# Reading a nanobody interface through its side chains

The target, a bacterial putative addiction module antidote protein: MTLETMPFDIAEHLNTPEEIREFLQEVAATGDESDFIHALSTAARAKGMTEIAKKVGVTRSSLYRSLAKSGNPRFSTIYKVTKALGVKLVVV

The starting binder, a 116-residue nanobody: EVQLVESGGGLVQPGRSLTLSCAASGFTIEHDPLGWYRQAPGKQRELVAAIYGGFTKYADSVKGRFTISRDNAKNSIYLQMNSLRPEDTALYYCAAQDMETFESYWGQGTQVTVSS

The two are predicted to dock like this:
Amino acid sequence: MTLETMPFDIAEHLNTPEEIREFLQEVAATGDESDFIHALSTAARAKGMTEIAKKVGVTRSSLYRSLAKSGNPRFSTIYKVTKALGVKLVVV
Amino acid sequence: EVQLVESGGGLVQPGRSLTLSCAASGFTIEHDPLGWYRQAPGKQRELVAAIYGGFTKYADSVKGRFTISRDNAKNSIYLQMNSLRPEDTALYYCAAQDMETFESYWGQGTQVTVSS
């Protein structure tokens, strides 16, 4: 990264728990499963990947890999990440 | 090759409206976050609005006046700017984040000048 260009990273703009929850809700409502997995990765980065990985019970590196494009996370991982972020999964 | 091309800037009087457009090529915008940034002379580039799926976020200084939107069929995003003020004078940039690589892409910018 050069000093002349800032990266655009949407995670830097999720500054409150409410914004993180709203972000996940809107991506879940409008995107596919890959979009939602990427949104979880984004939300975890916004909150702090080290903190989230600790709450989930995995290493930081393992969590990054699970939530990457080529990752295929178990539902248990997805569920634990949502709980660590302070959000609920509901069926409506 | 990824390109973002902004258009719609210009000189307008305070209180008037402008619509900025950003056309993307080389990738499909549907699954990536996009945003509008602006940079006034002597200031740092700042986020104006961002969109990802149905999620939107706005800078406090533009809430209620600006609206970001997306048209997947045209592979474009827009910024509707209403009630323009001299403080909105800046070079406006379109940006995108590739959610697979986390690389950022920027347009060249379009100038908006709000003056009497």
């Amino acid at each position: 990264m050069t000093l002349e260009t800032m990266p655009f990273d949407i995670a830097e703009h999720l500054n409150t728990p409410e914004e993180i929850r709203e972000f996940l809700q809107e991506v879940a409502a409008t995107g596919d499963e890959s979009d939602f997995i990427h949104a979880l990765s984004t939300a975890a980065r916004a909150k702090g990947m080290t903190e989230i990985a600790k709450k989930v019970g995995v290493t930081r590196s393992s969590l990054y890999r699970s939530l990457a494009k080529s990752g295929n996370p178990r539902f248990s991982t997805i569920y634990k990440v949502t709980k660590a972020l302070g959000v609920k999964l509901v069926v409506v | 090759e990824v390109q973002l091309v902004e258009s719609g800037g210009g000189l307008v009087q305070p209180g008037r409206s402008l619509t900025l457009s950003c056309a993307a090529s080389g990738f499909t915008i549907e699954h990536d976050p996009l945003g509008w940034y602006r940079q006034a002379p002597g200031k740092q580039r700042e986020l104006v609005a961002a969109i990802y799926g149905g999620f939107t976020k706005y800078a406090d200084s533009v809430k209620g006046r600006f609206t970001i939107s997306r048209d997947n069929a045209k592979n474009s995003i827009y910024l509707q700017m209403n009630s323009l003020r001299p403080e909105d004078t800046a070079l406006y940039y379109c940006a995108a984040q590739d959610m697979e690589t986390f690389e950022s892409y920027w347009g060249q910018g379009t100038q908006v000048t709000v003056s009497s």

Numbering is sequential along each chain and follows no antibody scheme. All structures and binding effects described here are computed, not measured.

The site includes a target loop carrying M6, F8 and D9, and helices presenting I10, H13, E19, F23, V27, D35, H38 and R45. The binder's CDR3 and framework meet the loop, CDR2 lies against the target stretch from I10 to T30, and CDR1 reaches target F8, I10 and D35. Each variant is compared with the baseline, the best design so far.

## CDR1, CDR2 and the surroundings of target F8

The first variant, L34G, removes a CDR1 side chain from a residue that only grazes target F8. Predicted affinity is about the same, and the baseline stands. Glycine is just as marginal a contact, which suggests that this position contributes little to the interface directly.

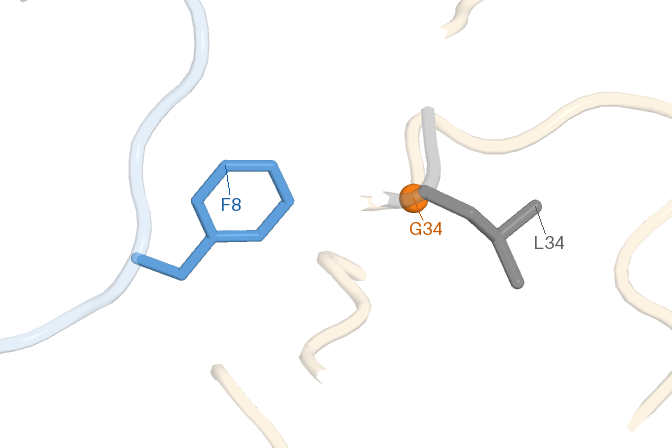
Binder edit L34G near target F8, with the old side chain in gray, the new residue in orange and the target in blue. These views use one predicted model apiece and draw its polar contacts as dashes; only those that persist from model to model count as bonds in the text.

L34S is paired with K57E. In CDR2, K57 rests against target H13, hydrogen bonds to its backbone and forms a salt bridge with target E19. The pair brings a large predicted loss and is dropped. No reliable bound arrangement emerges, so there are no new contacts to read. Repulsion between the new glutamate and target E19 is a plausible cause, although neither edit is tested alone.

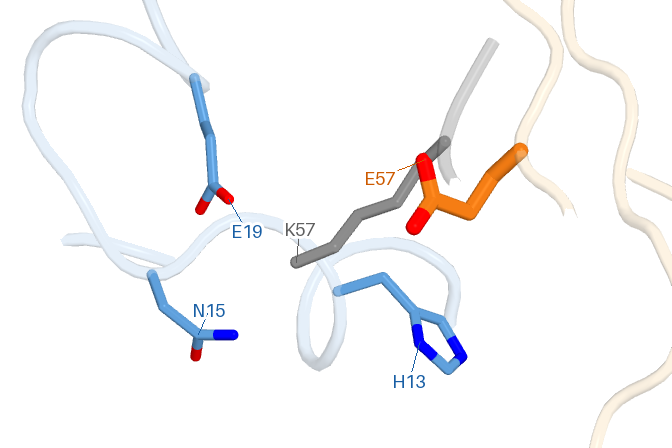
Binder edit K57E beside target H13, N15 and E19.

A95W puts an indole in place of the CDR3 methyl group that lies against target F8. This variant underperforms in silico. Tryptophan still meets that ring, but binder P33 loses contact with it, and binder Q97 lets go of target D9. The extra bulk probably disturbs how the target loop sits.

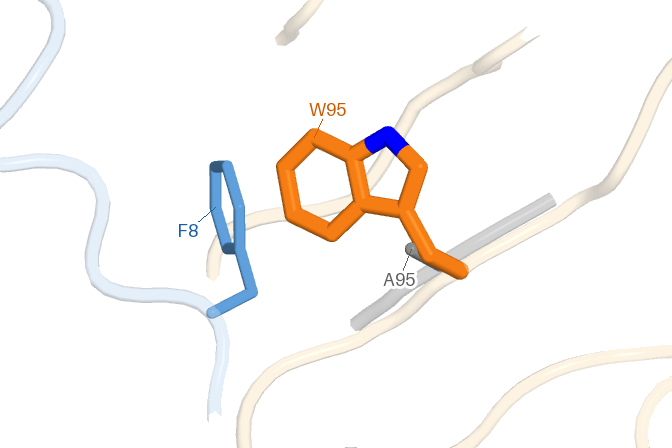
Binder edit A95W with target F8.

P33F enlarges a CDR1 residue that touches target F8 and I10. Predicted affinity is lower. Phenylalanine keeps both partners, but the hydrogen bonds from binder H31 to target D35 and from binder G54 to target T30 disappear, while others form. A ring here may shift the neighboring loops into a poorer fit.

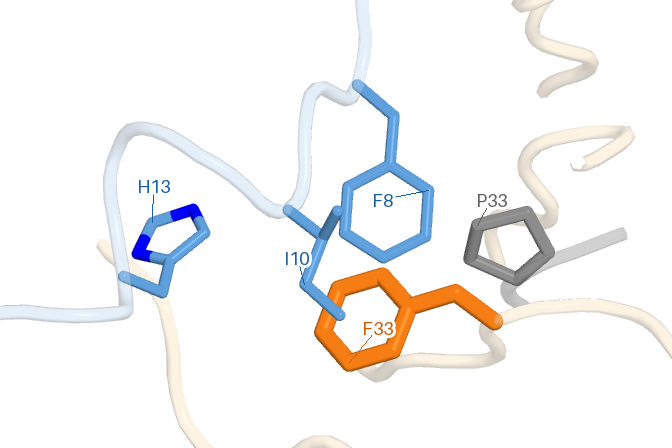
Binder edit P33F among target F8, I10 and H13.

Y52V shrinks a CDR2 residue lying on the hydrophobic patch of target I10, F23 and V27. The prediction hardly moves, and tyrosine stays. Valine retains the first two contacts but no longer reaches target V27, so partial coverage of this patch appears to suffice.

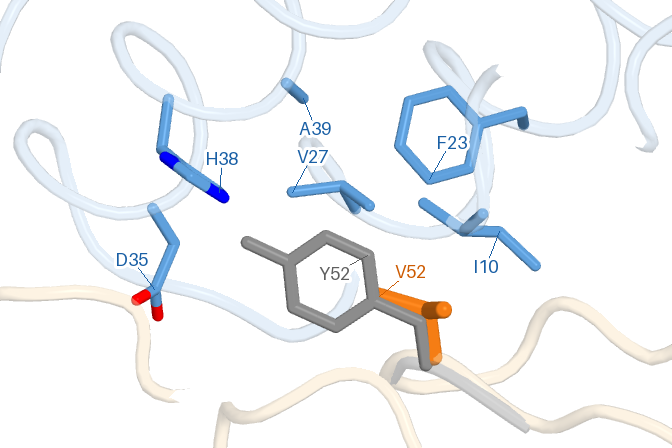
Binder edit Y52V facing target I10, F23, V27 and D35.

## CDR3 and the rim of the site

F102L swaps an aromatic side chain for an aliphatic one where CDR3 leans on target R45. The edit is predicted to boost binding and enters the baseline. Leucine touches the same arginine, and no other contact changes. It may fit the arginine's hydrocarbon stem better, but the contacts do not explain the gain.

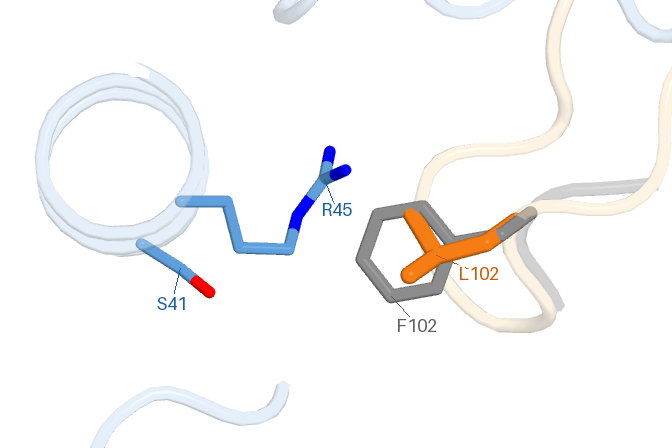
Binder edit F102L next to target S41 and R45.

A95D introduces a carboxylate where alanine meets target F8. The variant is inferior by the score. Aspartate remains against the ring, and binder W106 loses its hydrogen bond to the backbone of target M6. A charged group likely pays to shed water here, with little compensation from its nonpolar neighbor.

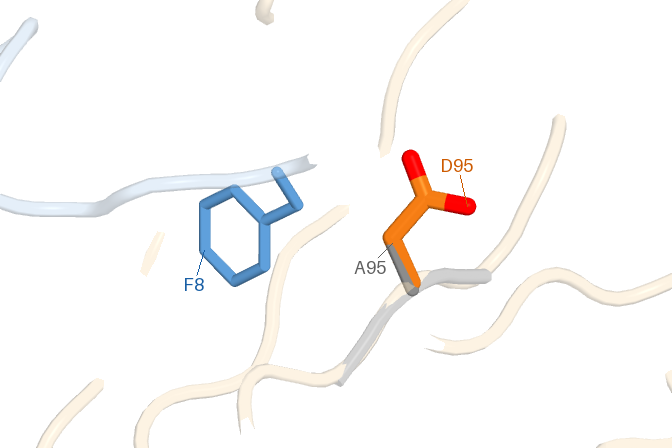
Binder edit A95D with target F8.

G53A adds a methyl group to a CDR2 glycine that just brushes target T30. Predicted affinity is higher, and the edit is carried forward with F102L. Alanine now touches target V27, probably filling a small hydrophobic gap. Binder Y52 gains a hydrogen bond to the backbone of target D35, and binder D32 a salt bridge to target K69, although some contacts elsewhere lapse.

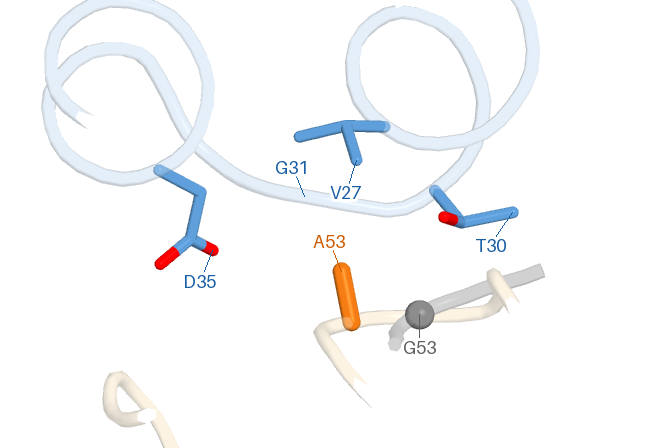
Binder edit G53A near target V27, T30, G31 and D35.

D32W and A95R together replace the CDR1 aspartate paired with target K69 and the alanine against target F8. The result is a predicted loss. Tryptophan finds no lasting partner. Arginine keeps the ring contact and hydrogen bonds to the backbone of target M6, but binder A50 parts from target F8 and I10. The edits cannot be separated, though the result agrees with a preference for a small nonpolar residue at binder position 95.

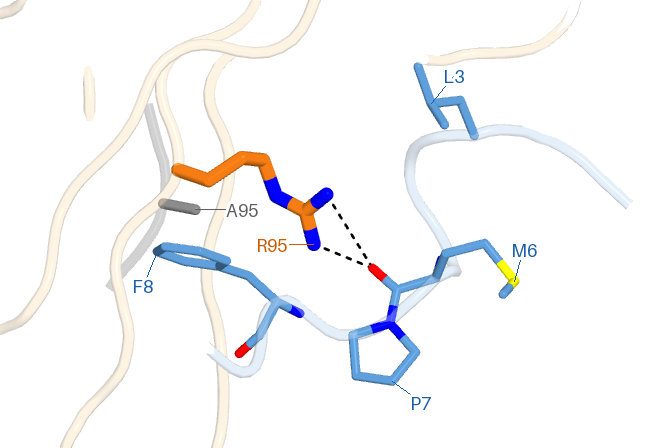
Binder edit A95R beside target L3, M6, P7 and F8.

Q97Y changes a CDR3 glutamine that lies along target F8 and D9. Predicted affinity is much lower. Tyrosine makes only glancing contact with target F8, and binder M99 and L102 lose their links to target K69 and R45, respectively. The rigid ring seems unable to follow the target loop as glutamine does, unsettling more of CDR3.

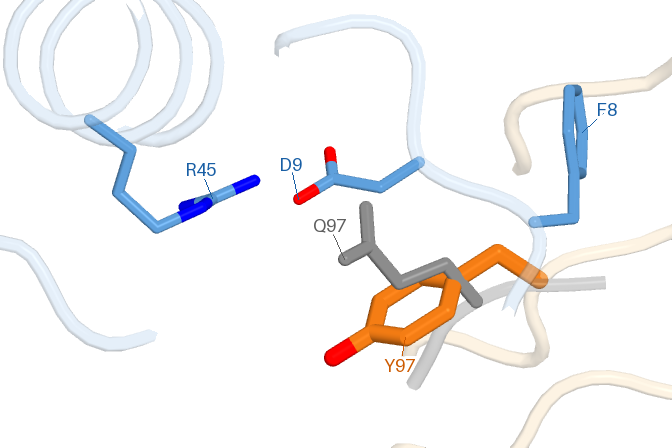
Binder edit Q97Y with target F8, D9 and R45.

K57N with Q97D alters both the lysine spanning target H13 and E19 and the glutamine on target F8 and D9. This variant underperforms by a wide margin in silico. Asparagine scarcely reaches target H13 and makes no salt bridge, while aspartate brings its negative charge close to target D9. Both changes look costly on an acidic surface, but their shares are unknown.

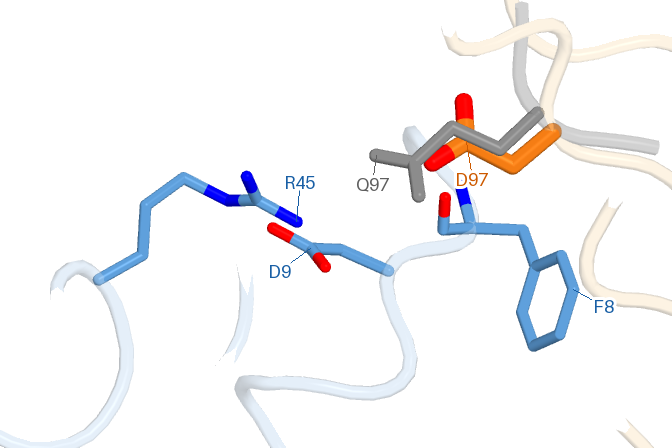
Binder edit Q97D with target F8, D9 and R45.

D32E lengthens the binder's salt-bridge partner for target K69 by one methylene. Predicted binding is essentially unchanged, so aspartate remains. Glutamate holds no steady contact with the target, while binder Y37 regains a hydrogen bond to target H13. The salt bridge may be worth little, as is common for ion pairs exposed to water.

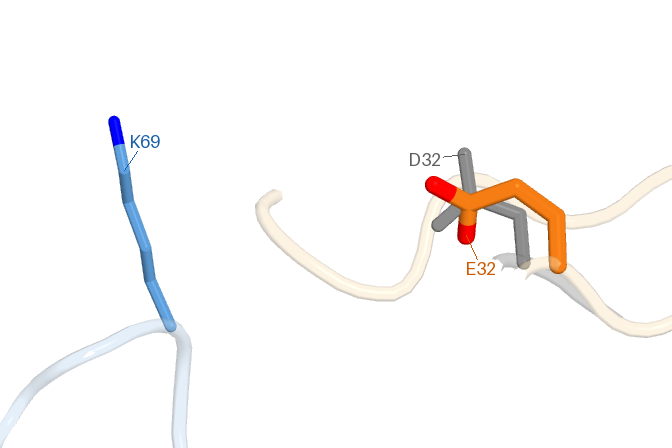
Binder edit D32E near target K69.

## The helical face around target I10 and F23

P33A and F55Y come together. The proline touches target F8 and I10, and the CDR2 phenylalanine touches target I10, F23 and E26. The variant is superior by the score, and both edits join the baseline. Alanine keeps proline's partners, tyrosine adds target L14 and E22, and the salt bridge from binder D32 is lost. Broader coverage by tyrosine or an easier fit for alanine could account for the gain, but neither can be credited alone.

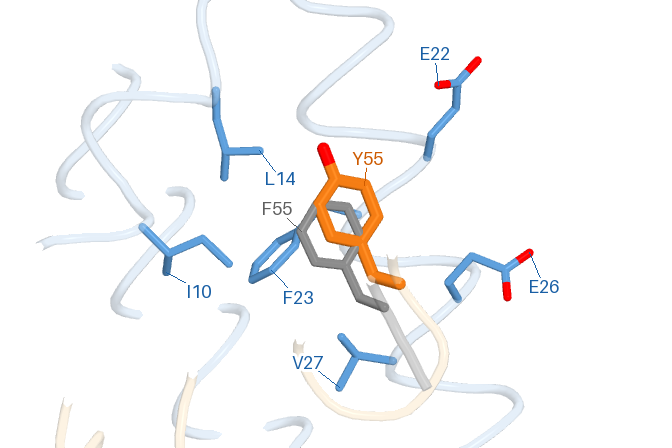
Binder edit F55Y against target I10, L14, E22, F23 and E26.

M99I places a branched side chain where a CDR3 methionine spans target I10 and H38. The edit is predicted to diminish binding. Isoleucine reaches only the histidine, and binder E100 loses its hydrogen bond to that same residue. Methionine's length and flexibility probably let it bridge the two helices.

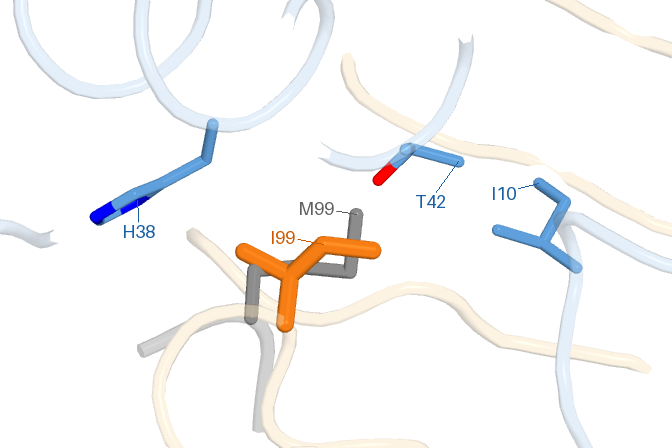
Binder edit M99I among target I10, H38 and T42.

Y52W is combined with A96V. The tyrosine contacts target F23, V27 and D35 and hydrogen bonds to the aspartate's backbone, whereas the CDR3 alanine only skims target F8. A large predicted loss follows. Tryptophan spreads onto target I10, H38 and A39 but gives up the hydrogen bond and target V27, and the new valine remains peripheral. This variant alone cannot apportion the loss.

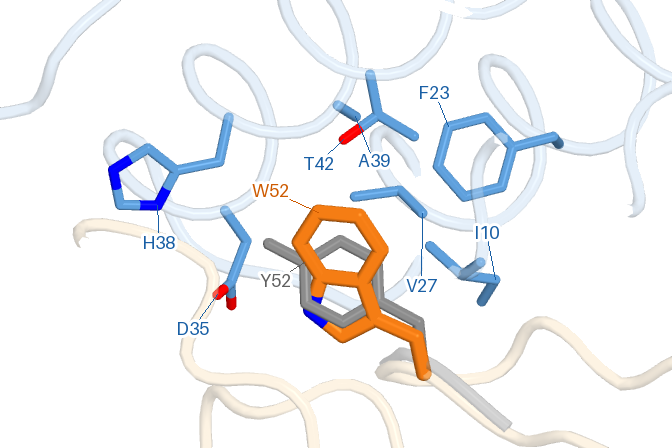
Binder edit Y52W, made alongside A96V, near target I10, F23, V27, D35 and H38.

A33Y installs a phenol ring where alanine touches target F8 and I10. Predicted affinity is lower. Tyrosine keeps these contacts and even hydrogen bonds to target H13, but binder A53 leaves target V27, and binder Y55 leaves target I10 and L14. As with phenylalanine here, added bulk appears to cost the neighbors their fit.

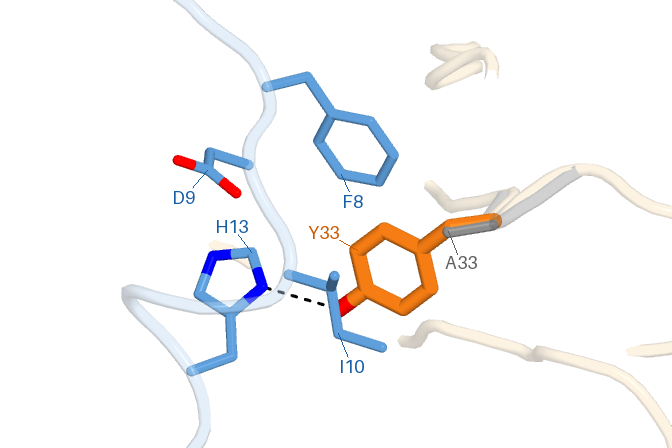
Binder edit A33Y beside target F8, D9, I10 and H13.

A53V enlarges the alanine resting on target V27 and T30. The two designs are about level in silico, and alanine is retained. Valine keeps target V27 and trades target T30 for G31 and D35. Either small hydrophobic side chain seems able to occupy this spot.

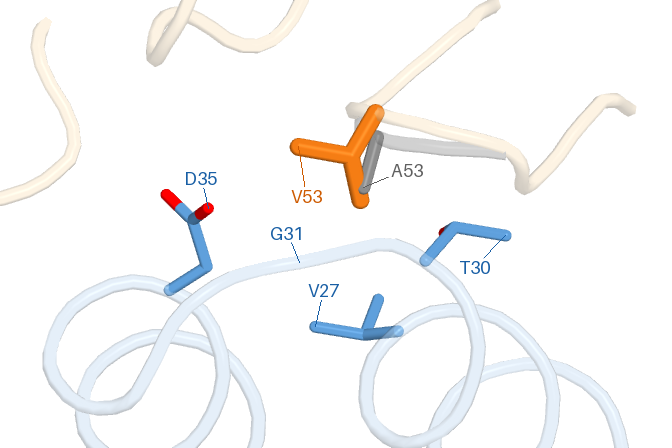
Binder edit A53V near target V27, T30, G31 and D35.

A33I offers a branched aliphatic group to alanine's partners, target F8 and I10. The variant is far inferior by the score. Both contacts persist, yet binder Y37, A53 and Y55 lose packing against target H13, V27 and I10, respectively. Crowding again seems likely, perhaps aggravated by branching so near the backbone.

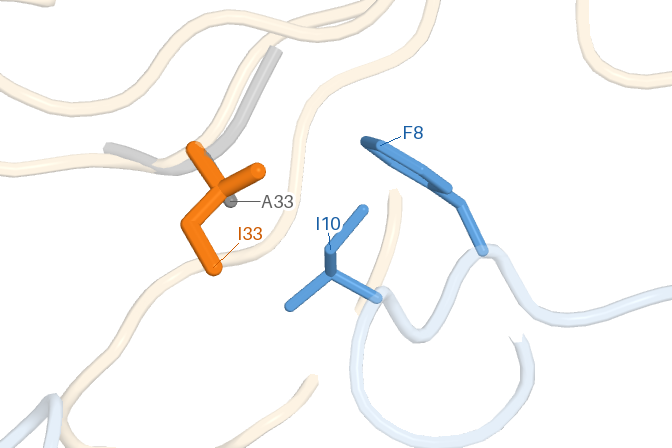
Binder edit A33I with target F8 and I10.

Y52W on its own replaces the tyrosine that engages target F23, V27 and D35. It underperforms in silico. The indole extends to target I10, H38, A39 and T42, but the backbone hydrogen bond is gone, and binder positions 52 and 53 both lose target V27. Since valine is tolerated here in an earlier baseline, excess size is the likelier problem. The loss is smaller than with A96V included, implying that A96V carries a cost alongside tryptophan that its own contacts do not explain.

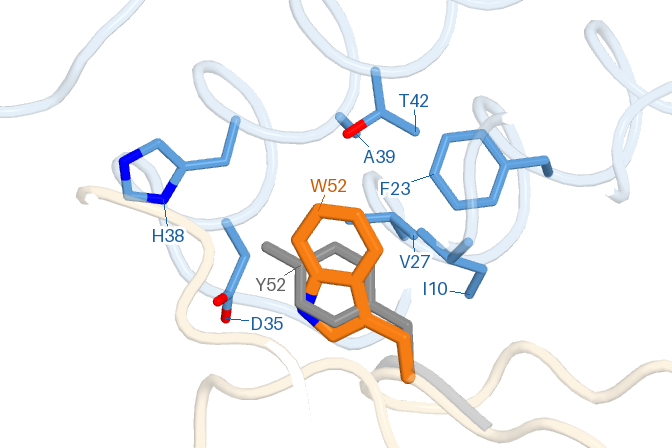
Binder edit Y52W alone, near target I10, F23, V27, D35, H38, A39 and T42.

## The whole interface

The best design of the series carries P33A, G53A, F55Y and F102L. Its predicted affinity is much higher than that of the start, and its interface is modelled with confidence.

Its sequence: EVQLVESGGGLVQPGRSLTLSCAASGFTIEHDALGWYRQAPGKQRELVAAIYAGYTKYADSVKGRFTISRDNAKNSIYLQMNSLRPEDTALYYCAAQDMETLESYWGQGTQVTVSS

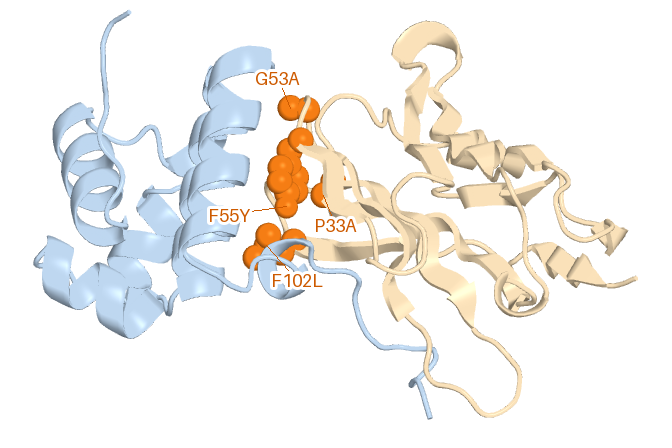
The final complex, with the target in pale blue, the binder in pale orange and the side chains that differ from the start as orange spheres.

The predictions favor a binder that leaves room for target F8 and I10. That means alanine at binder positions 33 and 95, with binder Y37, S104 and W106 around the phenyl ring and glutamine at 97 hydrogen bonding to target D9 and the backbone of I10.

Along the target helices, they favor a binder with tyrosine at 55 (tested only with alanine at 33), a small hydrophobic residue at 53, tyrosine or possibly valine at 52, flexible methionine at 99 and leucine at 102. Lysine at 57 complements target E19, though it too is changed only in paired edits. Binder positions 32 and 34 appear less demanding.

The predictions disfavor bulk at binder position 33, bulk or charge at 95, tryptophan at 52 (especially with valine at 96), tyrosine at 97 and isoleucine at 99. Acidic side chains facing target D9 or E19 are probably best avoided as well.